# An antibody Fv against a Curtobacterium DUF3263 protein

Let's begin with the surface our binder covers: a helical patch and an adjoining loop on a DUF3263 domain-containing protein from Curtobacterium. Every structure here is predicted, and every verdict on binding is computed from those structures rather than measured.

Here is the target: MGTNFGTTQVPKLTSEARNLLEFESAQPRNDRRKEAAIRDTFGYSWVRYQQKLHALVTTQAAVAAYPMVCARVQRISGRNGLRQSVAS

And here is the starting Fv: VH: QVQLQQSDAELVKPGASVKISCKASGYDFYKRAMHWAKQKPEQGLEWIGYIFLLVGSIKYNEKFKGKATLTADKSSSTAYMQLNSLTSEDSAVYFCKRGAFRHWGQGTTLTVSS VL: DIQMTQSPASLSVSVGETVTITCRASENIYDDLAWYQQKQGKSPQLLVYAASKLADGVPSRFSGSGSGTQYSLKINSLQSEDFGSYYCQHSYNELWTFGGGTRLEIK

Predicted structure:
Amino acid sequence: MGTNFGTTQVPKLTSEARNLLEFESAQPRNDRRKEAAIRDTFGYSWVRYQQKLHALVTTQAAVAAYPMVCARVQRISGRNGLRQSVAS
Amino acid sequence: QVQLQQSDAELVKPGASVKISCKASGYDFYKRAMHWAKQKPEQGLEWIGYIFLLVGSIKYNEKFKGKATLTADKSSSTAYMQLNSLTSEDSAVYFCKRGAFRHWGQGTTLTVSS
Amino acid sequence: DIQMTQSPASLSVSVGETVTITCRASENIYDDLAWYQQKQGKSPQLLVYAASKLADGVPSRFSGSGSGTQYSLKINSLQSEDFGSYYCQHSYNELWTFGGGTRLEIK
């Protein structure tokens, strides 16, 4: 009985967070078409989108709702994702 | 080529409701949020909210909750904004826009007159 | 909500002059800022996004700059087609707000 199921929930994602995670799930390939789509959808630069996404994918709410997307983003970030986003 | 065609100007009496349409073409309608903005004569722009079918999300500026209702019909690629309980403060040009920044409808002028 | 304070509200200038329009955010918006031009009776047209990136087809006499809470749109060597209204808008979060606008008129 180490959990509090009846009174505590994982914090709910904001609509912005859901939009980001759904977009990332639907368009996982980091290329120029994705960069253009990010600008067109959210109004963010590539660097700003990556900052928002990486801040989001470590949160409890995001991992609980979108475990596969969060895991993939964290794995790619650990290799070279931030270096590539800065270079672009 | 992306096009957003809005419904014609409206002249209505206070207390009425109006439903403004925005028909989209030239892109996958569900893949971008449809936003709405208000511009009163001689004043700036106010963001009203969006409907984003890909995510199934709708978001309103708190100022417009209860005033505006956003809907969309994917099969006709048409977004709608209903404005209720109209007053003279609702007289404005209303724009739809696809996603961030670039693609705007031509605007729909609403005049609320007693 | 993030407040966007735009100045000046209006400006009378001659063709060939250089103009700077400013926009102040009530909190840091991390360069998530756009500038629009709007001609009378028309929809807004994007000039700048991400604070400093020119939209496709925008003449290089337009430039955006700034960071944090302070942002500017500069127009070098004004042309006759540049007169109209200008608005900033933040996209830092989904609760977008616009500046109050700047009307740029021929002196």
């Amino acid at each position: 009985m180490g959990t509090n199921f009846g009174t505590t929930q994982v914090p709910k994602l904001t609509s912005e967070a859901r939009n980001l995670l759904e977009f990332e799930s639907a368009q996982p390939r980091n290329d120029r078409r994705k960069e253009a789509a990010i600008r067109d959808t959210f109004g963010y630069s590539w660097v700003r989108y990556q900052q928002k996404l990486h801040a989001l994918v470590t949160t409890q709410a995001a991992v609980a709702a979108y475990p596969m997307v969060c895991a993939r983003v964290q794995r790619i970030s650990g290799r070279n994702g931030l270096r590539q986003s800065v270079a672009s | 080529q992306v096009q957003l065609q809005q419904s014609d100007a409206e002249l209505v009496k206070p207390g009425a409701s109006v439903k403004i349409s925005c028909k989209a073409s030239g892109y996958d309608f569900y893949k971008r949020a449809m936003h709405w903005a208000k511009q009163k004569p001689e004043q700036g722009l106010e963001w009203i909210g969006y409907i984003f079918l890909l995510v199934g999300s709708i978001k309103y500026n708190e100022k417009f909750k209860g005033k505006a209702t956003l809907t969309a019909d994917k099969s006709s690629s048409t977004a709608y904004m209903q404005l209720n309980s109209l007053t003279s403060e609702d007289s404005a040009v209303y724009f739809c826009k696809r996603g961030a920044f670039r693609h705007w409808g031509q605007g729909t002028t609403l005049t609320v007159s007693s | 909500d993030i407040q966007m304070t735009q100045s000046p509200a209006s400006l009378s200038v001659s063709v060939g002059e250089t103009v700077t329009i400013t926009c102040r955010a009530s909190e840091n918006i991390y360069d998530d800022l756009a500038w629009y031009q709007q001609k009378q009776g028309k929809s807004p047209q994007l000039l700048v996004y991400a604070a400093s990136k020119l939209a496709d087809g925008v003449p290089s006499r337009f430039s955006g700059s700034g960071s944090g809470t302070q942002y500017s749109l500069k127009i070098n060597s004004l042309q006759s087609e540049d007169f109209g209204s200008y608005y900033c808008q933040h996209s830092y979060n989904e609760l977008w707000t616009f500046g109050g606008g700047t009307r740029l008129e021929i002196k």

Numbering runs sequentially along each chain, without an antibody scheme. We compare each candidate with the parent sequence, the best design so far.

## Heavy-chain F52L and S57L

In CDR-H2, F52 packs against target N19 and T41, while S57 hydrogen-bonds to N19. This pair is predicted to weaken affinity. The pose shifts, with L52 meeting target F23 and T41, and L57 meeting N19 and E22. Leucine's side chain cannot hydrogen-bond, which may be part of the cost.

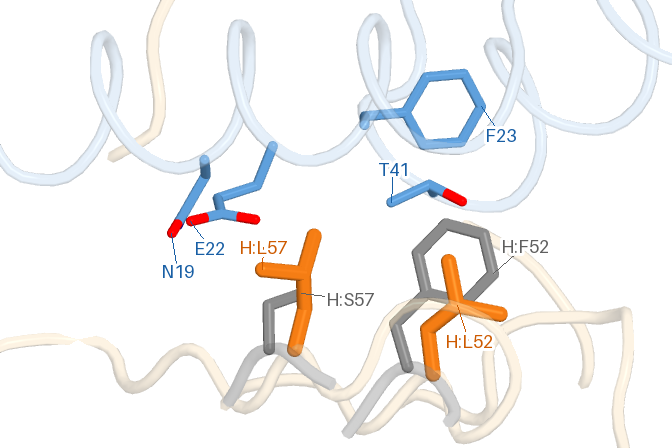
Heavy-chain F52L and S57L near target N19, E22, F23 and T41, with the old binder overlaid on the new pose, old side chains gray, new ones orange and target residues blue. The close-ups each come from a single predicted structure, whose polar contacts are dashed; a bond that most other predictions lack is treated as absent in the text.

## Heavy-chain R32V and R98N

Both arginines, in CDR-H1 and CDR-H3, form salt bridges with target D40, and R32 also contacts A37 and T41. The change is likely a major setback. V32 makes no lasting contact and N98 only grazes D40. Heavy-chain R102 takes up a salt bridge there, apparently too little compensation.

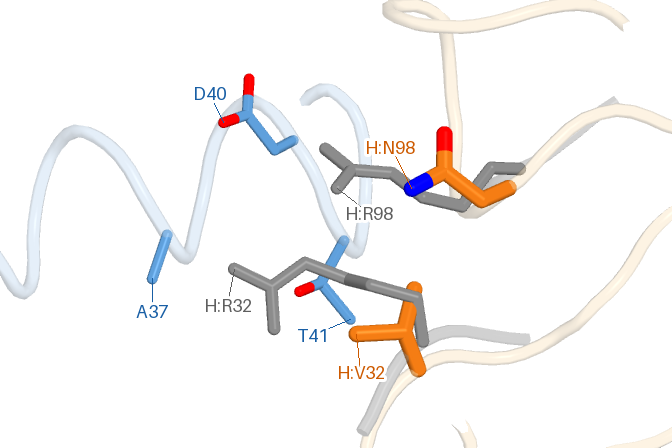
Heavy-chain R32V and R98N near target A37, D40 and T41.

## Heavy-chain G99E and light-chain Y30H

G99, in CDR-H3, brushes target D40 and T41; Y30, in CDR-L1, rests against target R48. With these mutations, binding should weaken sharply. No reliable pose emerges, so we can only speculate that glutamate crowds or repels the acidic D40.

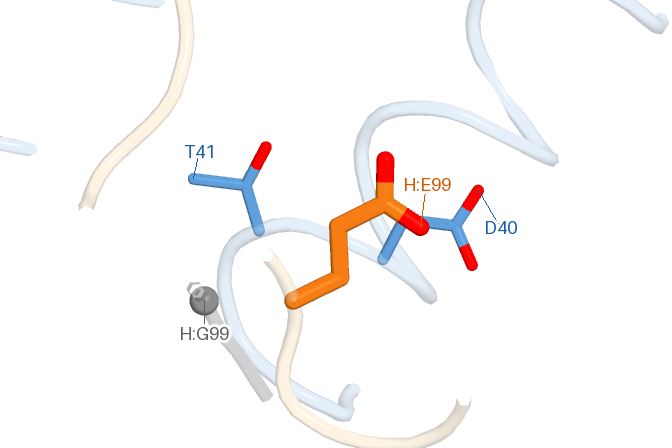
Heavy-chain G99E near target D40 and T41.

## Heavy-chain G99M and light-chain E94D

G99 skims target D40 and T41, while E94, in CDR-L3, hydrogen-bonds to target S15 and the E16 backbone. This variant's engagement likely fades. D94 keeps both bonds but stops packing on S15, and heavy-chain R32 loses target T41. Methionine's bulk may disturb its neighbors. We keep the parent sequence.

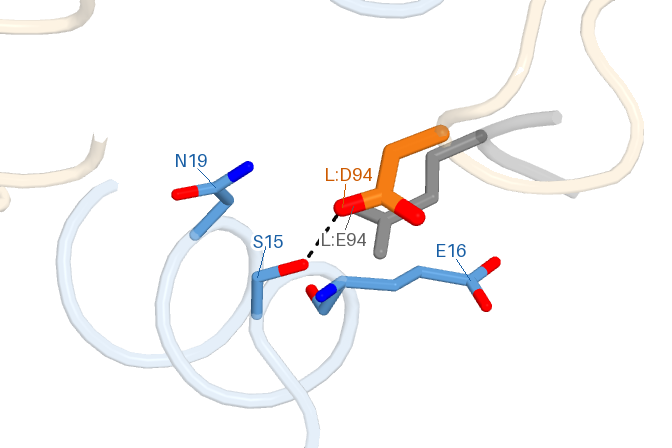
Light-chain E94D near target S15, E16 and N19.

## Heavy-chain F101N and light-chain E94N

F101, in CDR-H3, lies against target G43, and E94 holds target S15 and E16. Predicted affinity drops steeply. With no trustworthy pose, we cannot tell whether the lost hydrophobic ring or the lost carboxylate matters more.

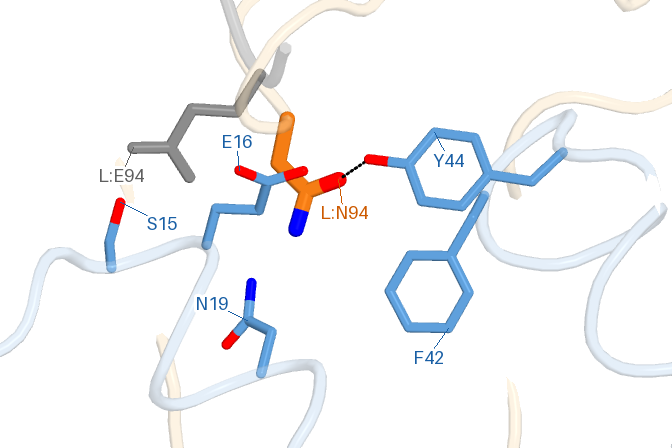
Light-chain E94N near target S15, E16, N19, F42 and Y44.

## Heavy-chain R32Y and V55I

R32 bonds to target D40 and T41; V55, in CDR-H2, packs against target R18, N19 and E22. This candidate is likely a big step back. Y32 leans on D40 without a salt bridge, and I55 loses R18. I suspect the missing charge, though both mutations could contribute.

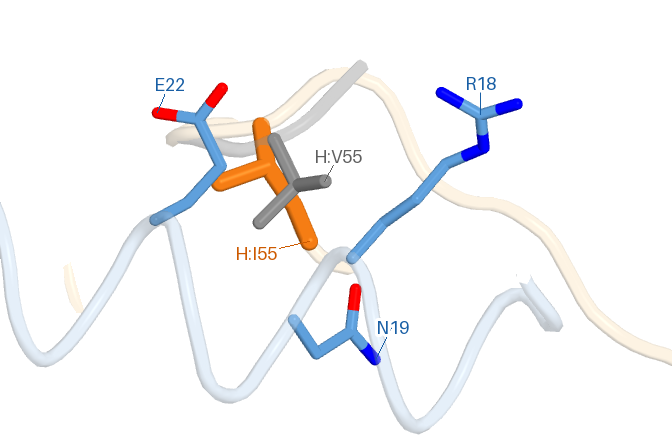
Heavy-chain V55I near target R18, N19 and E22.

## Heavy-chain S57T and light-chain Y30W

S57 hydrogen-bonds to target N19, and Y30 packs against target R48. When these mutations are applied, binding should strengthen. T57 keeps the bond and adds packing on target S15 and R18, while W30 makes no consistent contact. Threonine's extra methyl is a plausible explanation, but we cannot separate the two changes. Both enter the parent sequence.

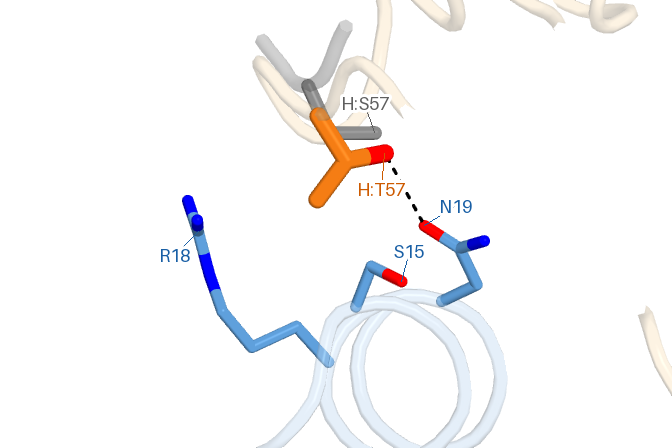
Heavy-chain S57T near target S15, R18 and N19.

## Heavy-chain R32T and A100Y

R32 grips target D40 and T41, and A100, in CDR-H3, makes a backbone-to-backbone hydrogen bond with D40. This variant's engagement likely falls away substantially. Y100 keeps that bond and packs against target F42 and G43, but T32 hardly reaches the target. The added packing seemingly cannot replace the salt bridge.

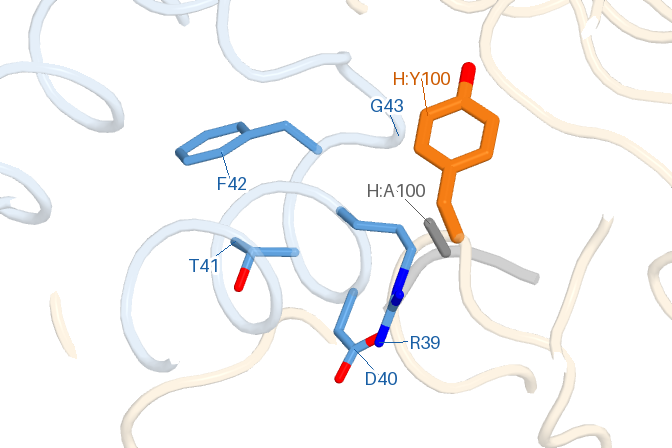
Heavy-chain A100Y near target R39, D40, T41, F42 and G43.

## Light-chain Y49L

This framework tyrosine packs against target R39. The mutation is predicted to leave affinity about where it is. Leucine also packs on R39, suggesting that the ring and hydroxyl are dispensable. The parent sequence keeps its tyrosine.

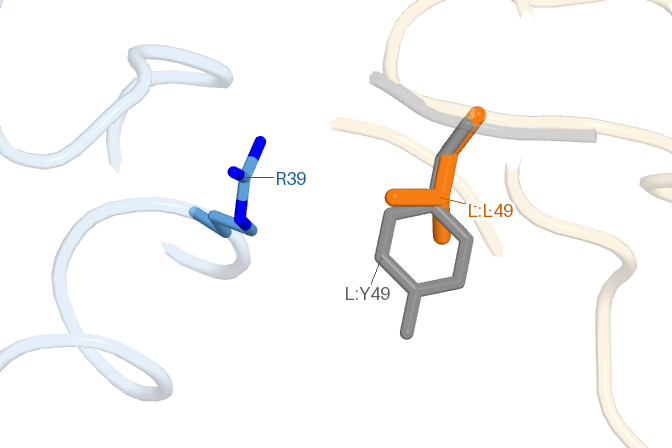
Light-chain Y49L beside target R39.

## Heavy-chain F101I and light-chain E94L

F101 now touches target R39 and G43, while E94 bonds to target S15 and E16. The pair is likely a serious setback. I101 packs against target R39 and D40, and L94 moves to target N19 and F42. Trading the glutamate's hydrogen bonds for hydrophobic contact is a plausible cause.

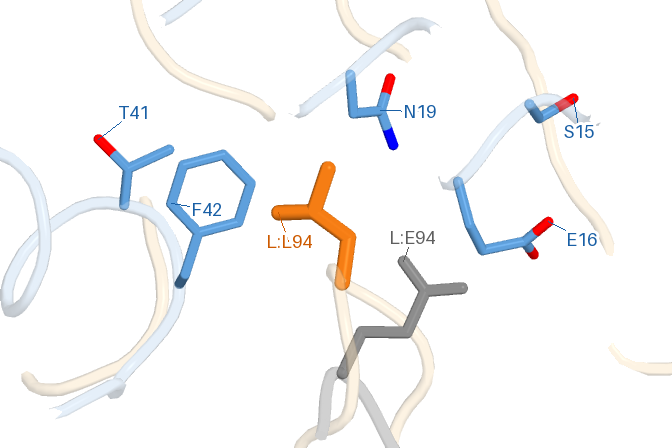
Light-chain E94L near target S15, E16, N19, T41 and F42.

## Light-chain D32Y and W96Y

D32, in CDR-L1, only brushes target G43, Y44, S45 and R48 in this parent sequence; W96, in CDR-L3, grazes target F42. With both replaced, binding should weaken greatly. No dependable pose appears, and such faint contacts don't explain it, although D32 forms a salt bridge with R48 in the starting model.

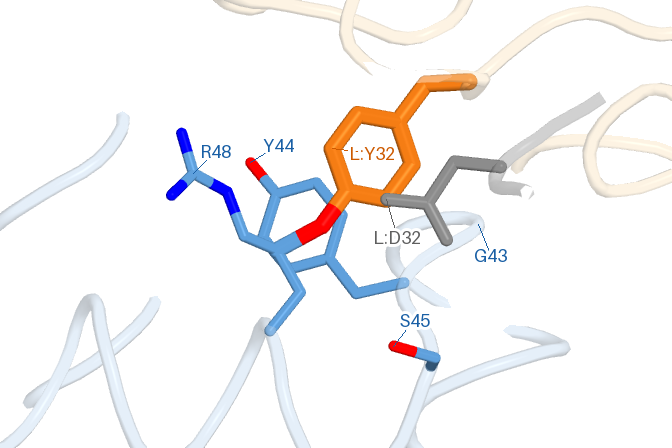
Light-chain D32Y near target G43, Y44, S45 and R48.

## Heavy-chain F101L and light-chain Y49L

Both aromatic residues pack against target R39, and F101 also meets G43. This variant's engagement likely intensifies. L101 settles against target R39 and D40, L49 scarcely reaches R39, and heavy-chain A100 regains target F42. Since Y49L alone is roughly neutral, F101L probably supplies the gain, perhaps by fitting more snugly. We carry both forward.

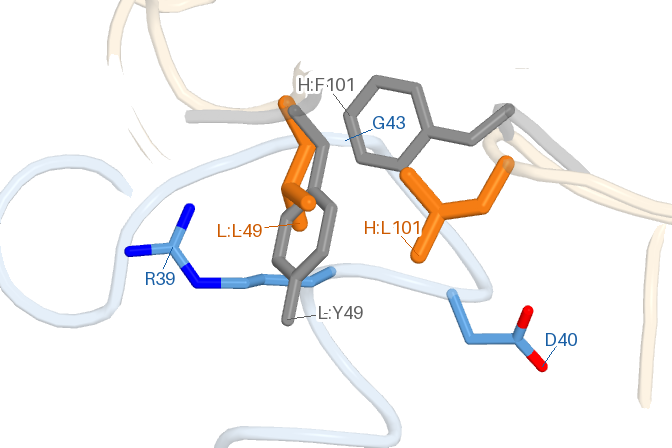
Heavy-chain F101L and light-chain Y49L near target R39, D40 and G43.

## Heavy-chain K59R and light-chain Y92V

K59, in CDR-H2, skims target S15. Y92, in CDR-L3, packs against target R48 and bonds through its backbone to target K52. Affinity is predicted to fall sharply. R59 gains packing on S15 while heavy-chain T57 loses it, and V92 has no stable contact. Valine may be too short to cover the target's arginine.

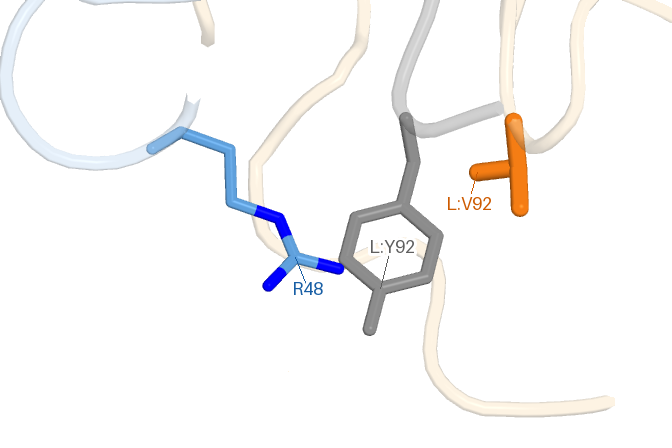
Light-chain Y92V beside target R48.

## Light-chain S91T and N93Y

In CDR-L3, S91 hydrogen-bonds to the backbone of target G43, and N93 brushes target E16 and Y44. This is likely a large setback. Yet T91 keeps the bond and Y93 still grazes E16. Heavy-chain L101 loses target D40, but the contacts hardly account for such a drop.

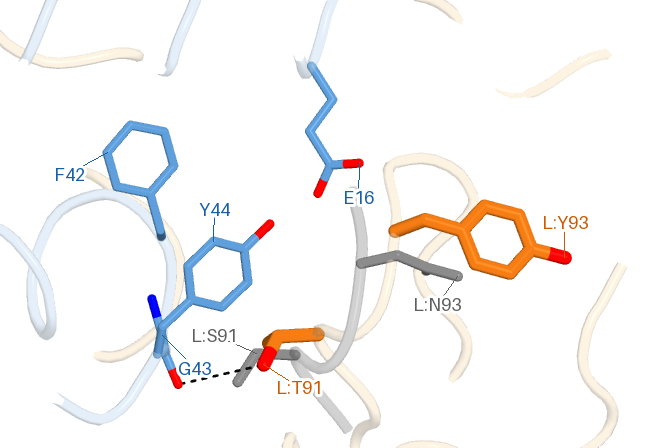
Light-chain S91T and N93Y near target E16, F42, G43 and Y44.

## Light-chain N93E and E94L

N93 lightly touches target E16 and Y44, while E94 bonds to target S15 and E16. When both change, binding should weaken dramatically. There is no credible pose to inspect. Leucine again removes the hydrogen-bonding side chain, and the new glutamate might repel E16.

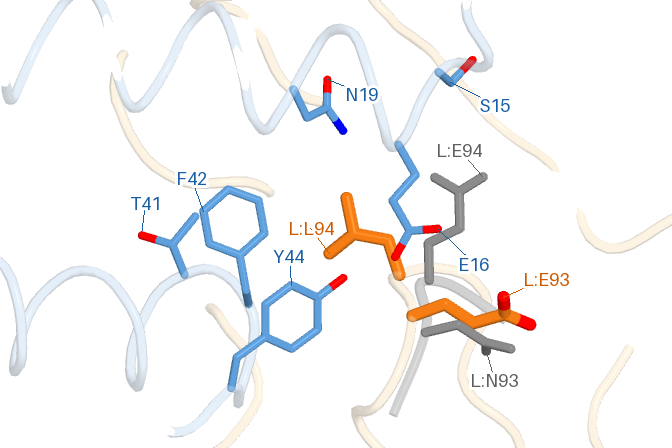
Light-chain N93E and E94L near target S15, E16, N19, T41, F42 and Y44.

## Heavy-chain R32L

R32 forms its salt bridge with target D40, and both bonds to and packs against T41. This variant's engagement likely fades severely. Leucine keeps only the T41 packing, and heavy-chain L101 loses D40. This single mutation gives our clearest evidence that the arginine's charge and hydrogen bonding matter.

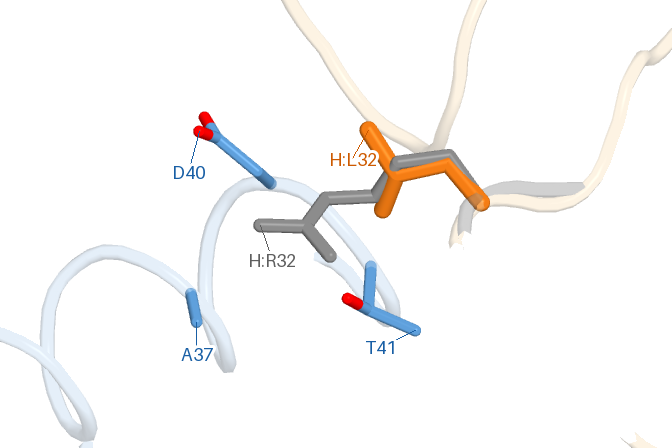
Heavy-chain R32L near target A37, D40 and T41.

## Heavy-chain V55A

V55 packs against target R18, N19 and E22, with a backbone hydrogen bond to R18. The mutation is predicted to improve affinity. Alanine gives up R18 but keeps N19 and E22, and heavy-chain L54 gains packing on E22. Perhaps the smaller side chain lets the loop sit closer to the helix. We adopt it.

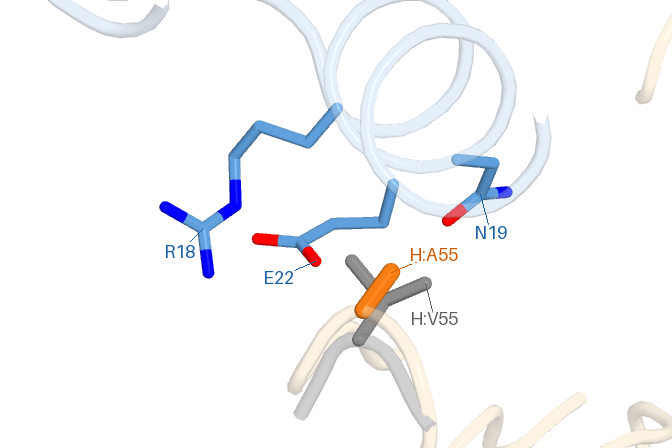
Heavy-chain V55A near target R18, N19 and E22.

## Heavy-chain V55A, S57T and F101L with light-chain Y30W and Y49L

Together, these give our best design, predicted to bind far better than the start, with a confidently modelled interface.

Here is its sequence: VH: QVQLQQSDAELVKPGASVKISCKASGYDFYKRAMHWAKQKPEQGLEWIGYIFLLAGTIKYNEKFKGKATLTADKSSSTAYMQLNSLTSEDSAVYFCKRGALRHWGQGTTLTVSS VL: DIQMTQSPASLSVSVGETVTITCRASENIWDDLAWYQQKQGKSPQLLVLAASKLADGVPSRFSGSGSGTQYSLKINSLQSEDFGSYYCQHSYNELWTFGGGTRLEIK

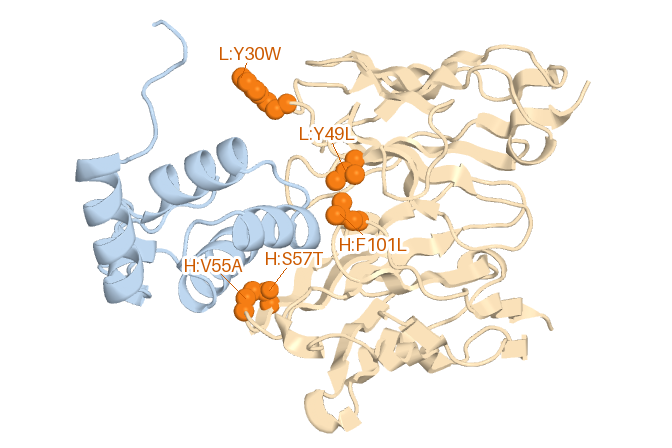
The final complex, with the target pale blue, the binder pale orange and side chains that differ from the start shown as orange spheres.

So what does this target want? The predictions favor positive charge at target D40, supplied by heavy-chain R32 and R98, with only R32 tested alone. Nearby, they favor leucine at heavy-chain 101, against target R39 and D40.

Along the target helix from S15 to E22, they favor compact side chains: alanine at heavy-chain 55, and threonine at 57, whose hydroxyl bonds to N19. Light-chain E94 appears worth keeping for its hydrogen bonds, despite lying near the like-charged target E16. In the final model, target R48 meets aromatic light-chain W30 and Y92, and acidic D32.

The predictions argue against replacing heavy-chain R32 with an uncharged residue. More tentatively, since these mutations come in pairs, they discourage enlarging heavy-chain G99, shrinking light-chain Y92, or swapping hydrogen-bonding side chains for leucine at heavy-chain 57 and light-chain 94.